The target was bacterial ribosomal RNA small subunit methyltransferase G.

Target sequence: MSERFIKTLSEGLSIMNLNPQGEVLRSFATYFNELKRWSAAYNITSLRDEREIALMLFLDSLLYLRAFRQKPGLKILDVGSGGGFPGLVIKVAIPMVEVTLLEPSRKRVAFLRHIIKKLKLHGADVVQGSIEDFVKVPRLYDVITTKALFRLYDFITKAAPLISDGGILVLSKGPNYGEELDEAERKLQERIKDYSIDIIPLAIPTTGIERNIIVVKKQNPSDTPGR

Starting nanobody, numbered sequentially along the chain: QVQLVESGGGLVQAGGSLRLSCAASGYTSSLVIVGWFRQAPGKEREGVAAMYWDTGQTLYADSVKGRFTISRDKGKNTVYLQMDSLKPEDTATYYCAALTKSTTTARWSHWGQGTQVTVSS

The two are predicted to dock like this:
Amino acid sequence: MSERFIKTLSEGLSIMNLNPQGEVLRSFATYFNELKRWSAAYNITSLRDEREIALMLFLDSLLYLRAFRQKPGLKILDVGSGGGFPGLVIKVAIPMVEVTLLEPSRKRVAFLRHIIKKLKLHGADVVQGSIEDFVKVPRLYDVITTKALFRLYDFITKAAPLISDGGILVLSKGPNYGEELDEAERKLQERIKDYSIDIIPLAIPTTGIERNIIVVKKQNPSDTPGR
Amino acid sequence: QVQLVESGGGLVQAGGSLRLSCAASGYTSSLVIVGWFRQAPGKEREGVAAMYWDTGQTLYADSVKGRFTISRDKGKNTVYLQMDSLKPEDTATYYCAALTKSTTTARWSHWGQGTQVTVSS
């Protein structure tokens, strides 16, 4: 039923040196089966092929784990979460973090809440809305993710009010990320010094598909003399 | 409802050891994940160590890996944090916390009162 998905996922996890417990793999299998079921009735994702879903949605999301150090209670915001990529996949993989999934689509929100309930996930919630409306209420996150939805400059500027001190933004980009990096440096001008930007060059496991994980770290407040 | 009470804090010299205890009472069959958080003056509360109540699977913050050990005694409904090789930067109020089987919100919702740990240089 989900044999190609599990085979592809397991091969990718092995390449990433991730040895998830069987319960986590069963959770991913359940997640995949519900994604297929709901996508038959709603447009949760346009992808239909089991191998493609494992590679482009699940393993691609798991690359984000390279961007941050795990700790209990880490507060993660996933902007434009869609079917839960990367945010809900991250939550399944490291269940002791807190995740907020921000998604404007009512149907996708319903799907995300269904998966959270089905997998009995604790410390996850879903907020229906856009980042433009979400920033109007004060909230701070340690890690803010998005899956190739924004250009780098746009994501930095829209998410900046939500970053905790020392918090990070994480995006995944293909081989042409240099243009977006140049744009961000040019448009931020002197504000670029409020951030440090690191690039982690990766590939979706078992493939040659390049994914550059861009980590934008907010520097400690610079308004205090001496740091 | 679950109630959490910490004990075992105190003053210790750098390089020393301290063991914190957290007694859980009330509806303890609802425990899913138990853990320890800390808050230094002027800083946000941060997670230190956590454990699944049933399986014992753990997660540690990188800053304490290899120095701190979370454990529990299910018969006594007690969670422990063994802190070895303590550093001055470990100085903080330490809180026991729990995630429980909630029908609506499954966030870290149950907190102890906190116990002070001070590490002198």

All structures and outcomes described here were computed from models of the binding interface, and none was measured.

## Aspartate at position 33

The first variant carried aspartate in place of Ile33, a CDR1 residue of the binder that packed against the target's Met96. It underperformed the starting design in silico, and no reliable binding pose was found. A short, charged side chain was probably a poor partner for methionine, since covering a carboxylate costs it its water and a nonpolar neighbour offers nothing in return.

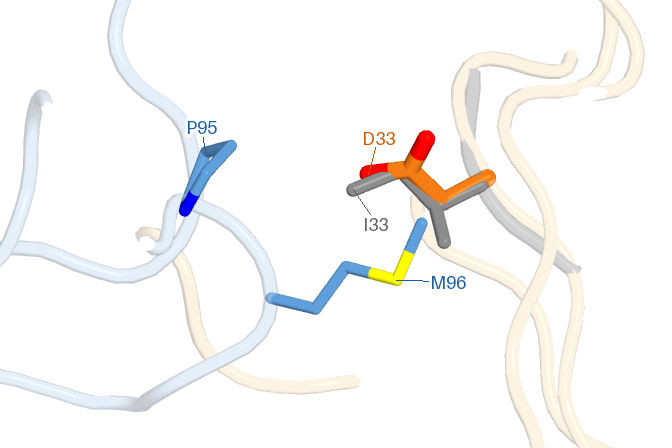
Aspartate (orange) in place of Ile33 (gray), laid onto the earlier design's pose, with target residues Pro95 and Met96 in blue. Each close-up shows one of several predicted models, with close polar atoms joined by dashes; a bond that most other predictions lack is treated as absent in the text.

## Isoleucine at position 99

In the binder's CDR3, isoleucine was put in place of Leu99, which rested against the target's His122. The mutation was predicted to weaken binding, and the complex could not be modelled with confidence. The two residues are equally large and similarly hydrophobic, but isoleucine branches closer to the backbone, which suggested that shape mattered here.

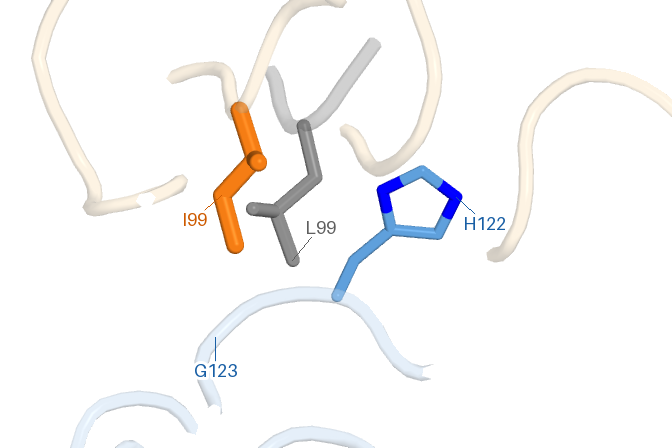
Isoleucine in place of Leu99, beside the target's His122 and Gly123.

## Tryptophan at position 52

The next variant had tryptophan in place of Tyr52, whose ring lay in CDR2 against the target's Pro95 and Met96. It came out behind the starting design in the prediction, with its placement on the target uncertain. Although aromatic rings often pair well with proline and methionine, the larger indole may have crowded this site.

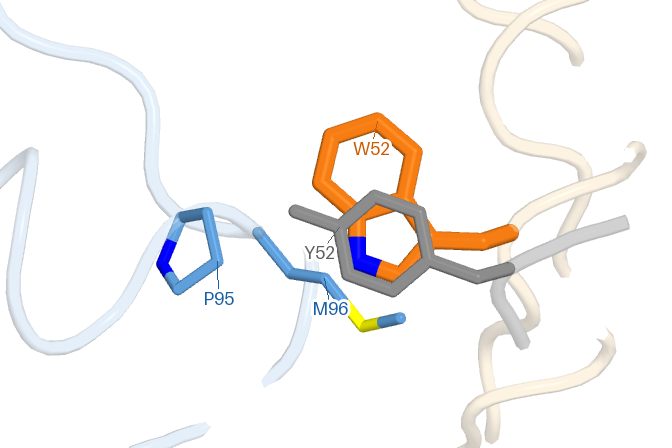
Tryptophan in place of Tyr52, near the target's Pro95 and Met96.

## Proline at position 50

Proline was introduced in place of Ala50, a small CDR2 residue in contact with the target's Pro72 and Met96. This was predicted to impair binding, and no dependable pose emerged. Proline restricts the backbone and lacks an amide hydrogen, so it may have disturbed the strand on which this position usually sits in a nanobody, or fitted poorly in the space alanine had occupied.

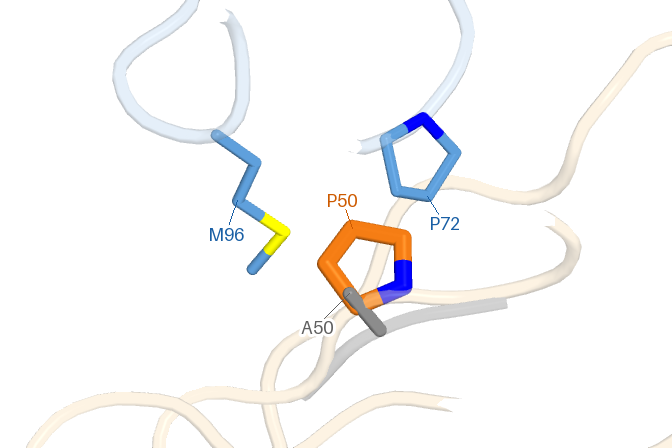
Proline in place of Ala50, superimposed on the earlier pose with the target's Pro72 and Met96.

## Aspartate at position 99

This variant placed aspartate, instead of the binder's Leu99, opposite the target's His122. It underperformed in silico and gave no convincing complex, leaving the starting sequence as the best design so far. Aspartate can pair with a protonated histidine, but the result suggested that leucine's nonpolar surface served this site better than a charge.

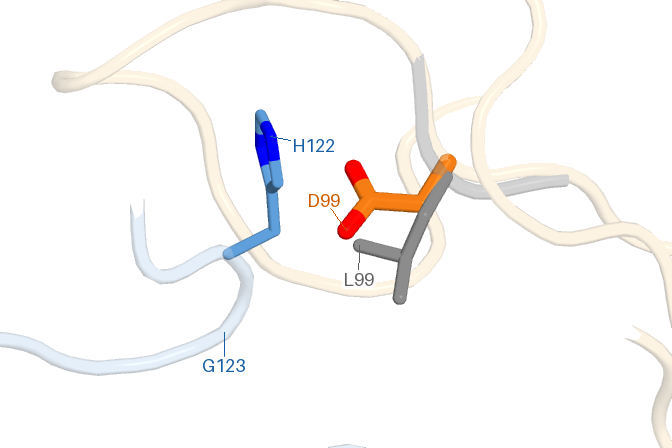
Aspartate in place of Leu99, overlaid on the earlier pose beside the target's His122 and Gly123.

## Phenylalanine at position 108

Phenylalanine was put in place of Trp108, a CDR3 residue packed against the target's Gly73 and Glu98. The variant outperformed the starting design in silico by a wide margin and became the best design so far, so Phe108 was carried forward.

The new ring kept tryptophan's contacts and the residue gained a backbone hydrogen bond to Glu98, which lies in a strand of the target. Elsewhere, the binder's Leu99 now also reached the target's Gly123. A smaller ring may have let CDR3 settle closer while still presenting a flat face to Gly73, where the absence of a side chain leaves the backbone accessible.

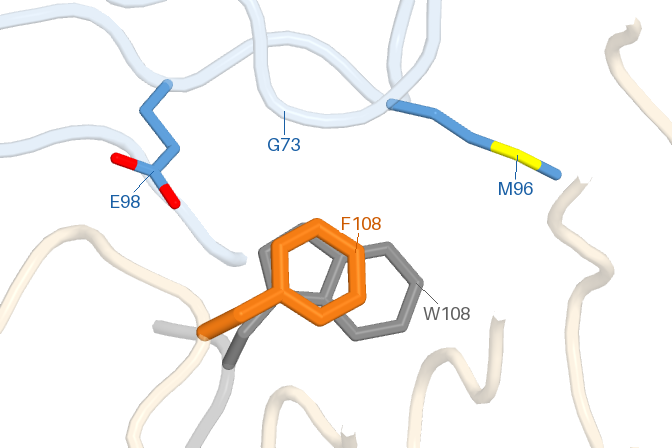
Phenylalanine in place of Trp108, with the target's Gly73, Met96 and Glu98.

## Methionine at position 108

Methionine was then tried in place of Phe108, the residue that lay against the target's Gly73 and hydrogen-bonded to Glu98 through the backbone. Binding was predicted to weaken sharply, and the pose became uncertain. Hydrophobicity alone thus seemed insufficient. A flexible chain lacks the rigid face of a ring, and the comparison with tryptophan suggested that the ring also had to be compact.

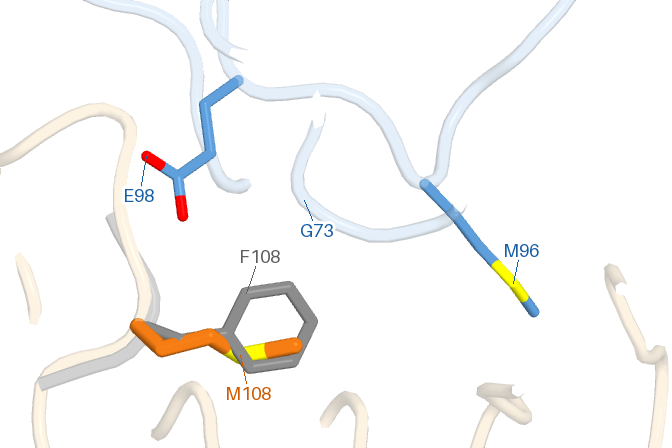
Methionine in place of Phe108, among the target's Gly73, Met96 and Glu98.

## Leucine at position 106

Another CDR3 variant had leucine in place of Ala106, which nestled against the target's Gly123, Ala124 and Asp125. It came out far behind the best design so far in the prediction and could not be placed reliably. Alanine's methyl group probably allowed a close approach to this stretch of the target that leucine obstructed.

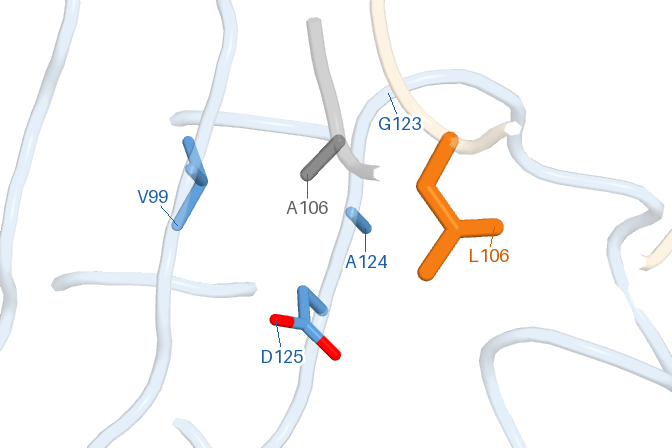
Leucine in place of Ala106, facing the target's Val99, Gly123, Ala124 and Asp125.

## Arginine at position 99

Arginine was put in place of the binder's Leu99, which by this stage contacted both His122 and Gly123 of the target. The mutation was predicted to impair binding severely, and no trustworthy pose was obtained. With aspartate also disfavoured, neither charge appeared to suit the site, and arginine's length may have been a further obstacle.

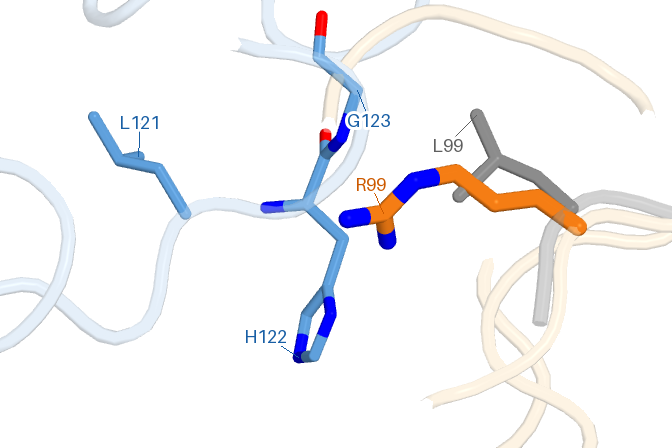
Arginine in place of Leu99, laid onto the earlier pose with the target's Leu121, His122 and Gly123.

## Phenylalanine at position 50

In CDR2, phenylalanine was introduced in place of Ala50, which touched the target's Pro72 in the best design so far. The variant underperformed heavily in silico, without a well-defined binding arrangement. The ring probably needed more room than was available. Taken with the proline variant, this pointed to a need for a small residue that leaves the backbone undisturbed.

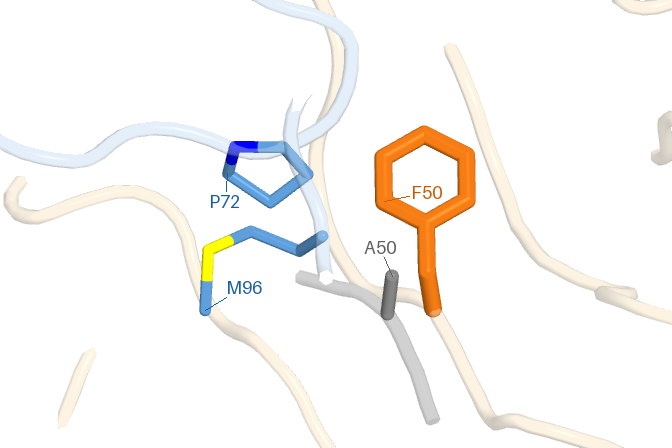
Phenylalanine in place of Ala50, next to the target's Pro72 and Met96.

## Glutamate at position 100

The next mutation put glutamate in place of the binder's Thr100, a CDR3 residue that only grazed the target's His122. It came out behind in the prediction. Glutamate likewise made only marginal contact with His122, while the binder's Asp62 gained packing against the target's Arg69, and its Lys101 against His122. The contacts did not explain the loss, and showed that added packing need not mean a better design.

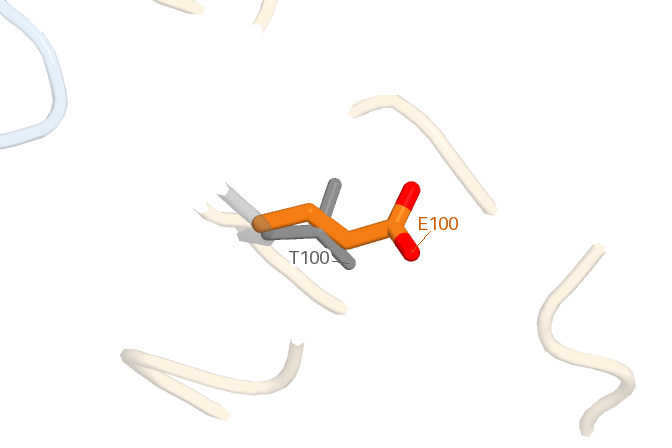
Glutamate in place of the binder's Thr100, with no target residue near enough to be drawn.

## Histidine at position 99

Histidine was tried in place of Leu99, the binder residue lying against the target's His122 and Gly123. A large loss of binding was predicted, and the model settled on no credible pose. Imidazole rings can stack, but a flat, polar ring apparently could not stand in for leucine. All the replacements at this position were consistent with a site that required both leucine's shape and its nonpolar character.

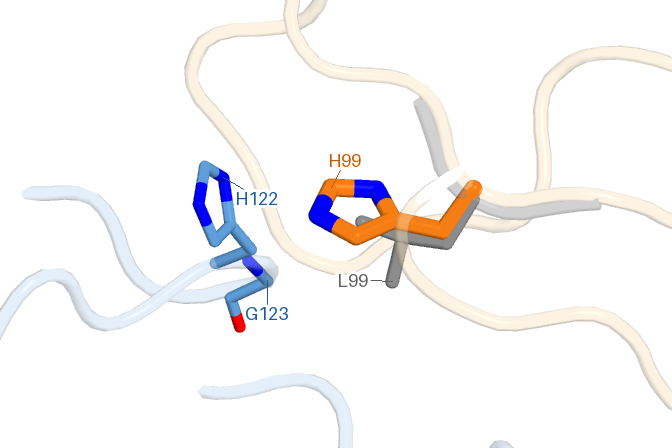
Histidine in place of Leu99, superimposed on the earlier pose beside the target's His122 and Gly123.

## Arginine at position 33

This variant carried arginine in place of Ile33, the CDR1 residue packed on the target's Met96. It fell far behind the best design so far in the prediction, and its position on the target was unresolved. As with aspartate, the likely cause was the exchange of hydrophobic packing for a charged group, here possibly compounded by bulk.

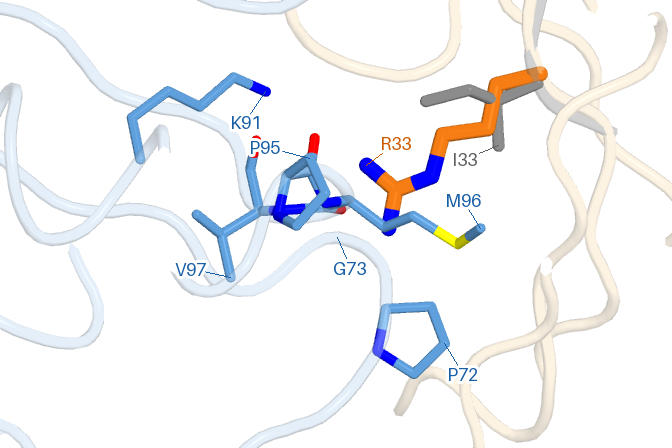
Arginine in place of Ile33, overlaid on the earlier pose with target residues including Pro72, Lys91, Pro95 and Met96.

## Serine at position 101

Serine was put in place of Lys101, a CDR3 residue at the fringe of the target's His122. The variant underperformed in silico. Serine retained a similarly faint contact and no new ones appeared, so the contacts offered no clear explanation. Lysine's reach or charge may have contributed in a way that they did not capture.

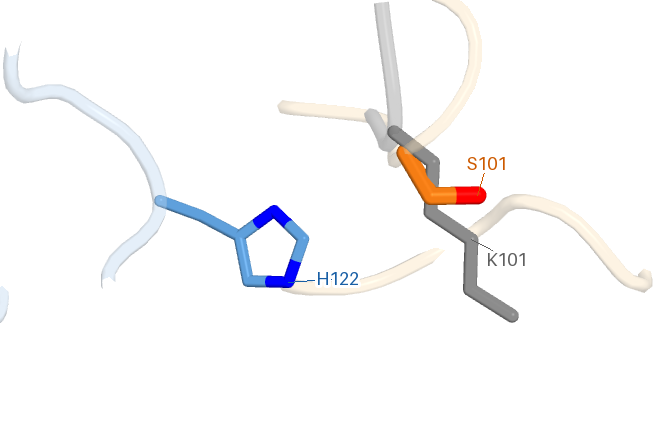
Serine in place of Lys101, near the target's His122.

## Isoleucine at position 51

In the binder's CDR2, isoleucine was introduced in place of Met51, which scarcely met the target's Met96. The mutation was predicted to weaken binding. Isoleucine remained just as peripheral, although the neighbouring Ala50 regained contact with Met96. The interface did not account for the result. Because this position usually points into the nanobody's core, the effect may have arisen in how the loop was supported.

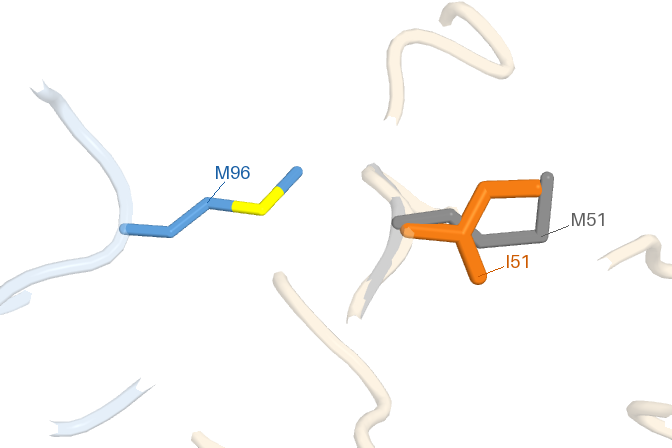
Isoleucine in place of Met51, with the target's Met96.

## Alanine at position 52

Alanine was put in place of Tyr52, the CDR2 residue whose ring covered the target's Pro95 and Met96. The mutation was predicted to strengthen binding greatly over the best design so far, and it was retained.

Ala52 lost the contact with Pro95 and only brushed Met96, but the binder's Ala50 now packed against Met96, and its Lys101 against the target's His122. Tyrosine may therefore have been holding the surfaces apart despite its own contacts. This reading also fitted the earlier loss with the still larger tryptophan.

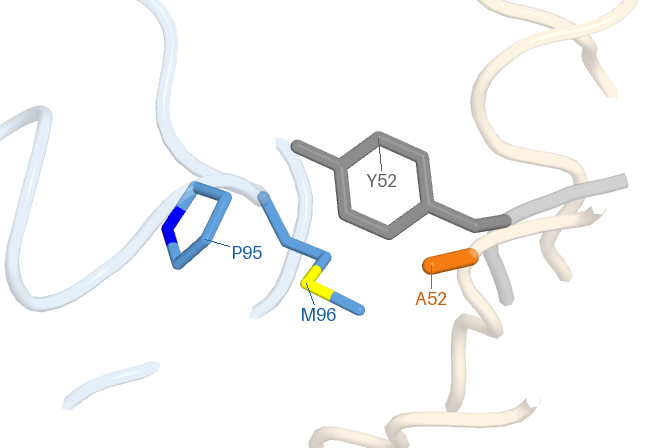
Alanine in place of Tyr52, beside the target's Pro95 and Met96.

## The resulting design and the target's preferences

The best design overall carried alanine in place of Tyr52 and phenylalanine in place of Trp108. It far outperformed the starting nanobody in silico, and its interface was predicted with confidence.

Final sequence: QVQLVESGGGLVQAGGSLRLSCAASGYTSSLVIVGWFRQAPGKEREGVAAMAWDTGQTLYADSVKGRFTISRDKGKNTVYLQMDSLKPEDTATYYCAALTKSTTTARFSHWGQGTQVTVSS

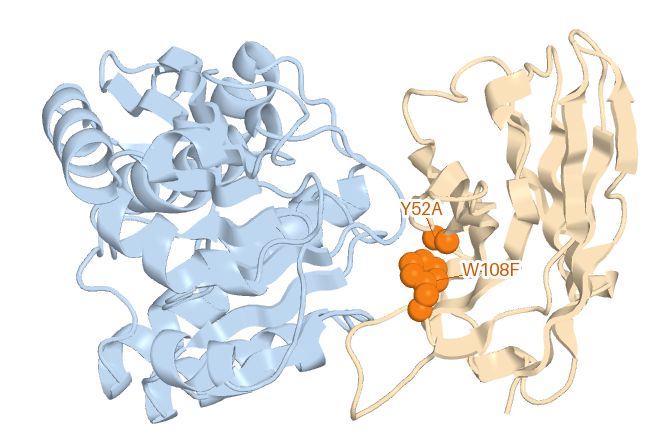
The final complex, with the target in pale blue, the binder in pale orange and the mutated side chains Ala52 and Phe108 as orange spheres.

The predictions favoured a closely fitting, mostly nonpolar surface. Around the target's Pro72 and Met96, this meant hydrophobic isoleucine at binder position 33 and small alanines at 50 and 52. Against the target's Gly73 and Glu98, they favoured a compact aromatic ring at 108. Along the target's His122 to Asp125, they favoured leucine at 99 and alanine at 106. The binder's Met51, Thr100 and Lys101 were each preferred to the one alternative tried, for reasons that remained unclear.

Other binder residues contributed to the modelled interface but were never varied. Val32 packed on the target's His122, Phe37 on Pro72 and Gly73, Leu59 on Gln70 to Pro72 and Met96, and Arg107 on Glu98. The binder's Glu46 and Asp62 formed salt bridges with the target's Lys71 and Arg69, respectively, whereas its Glu44 lay near the like charge of the target's Asp165.

The predictions disfavoured charge at binder positions 33 and 99, even a conservative change of shape at 99, proline at 50, bulk at 50, 52 and 106, and either an oversized ring or a flexible chain at 108. Both predicted gains came from reducing a large aromatic side chain, which suggested that this target rewards a close approach more than added bulk.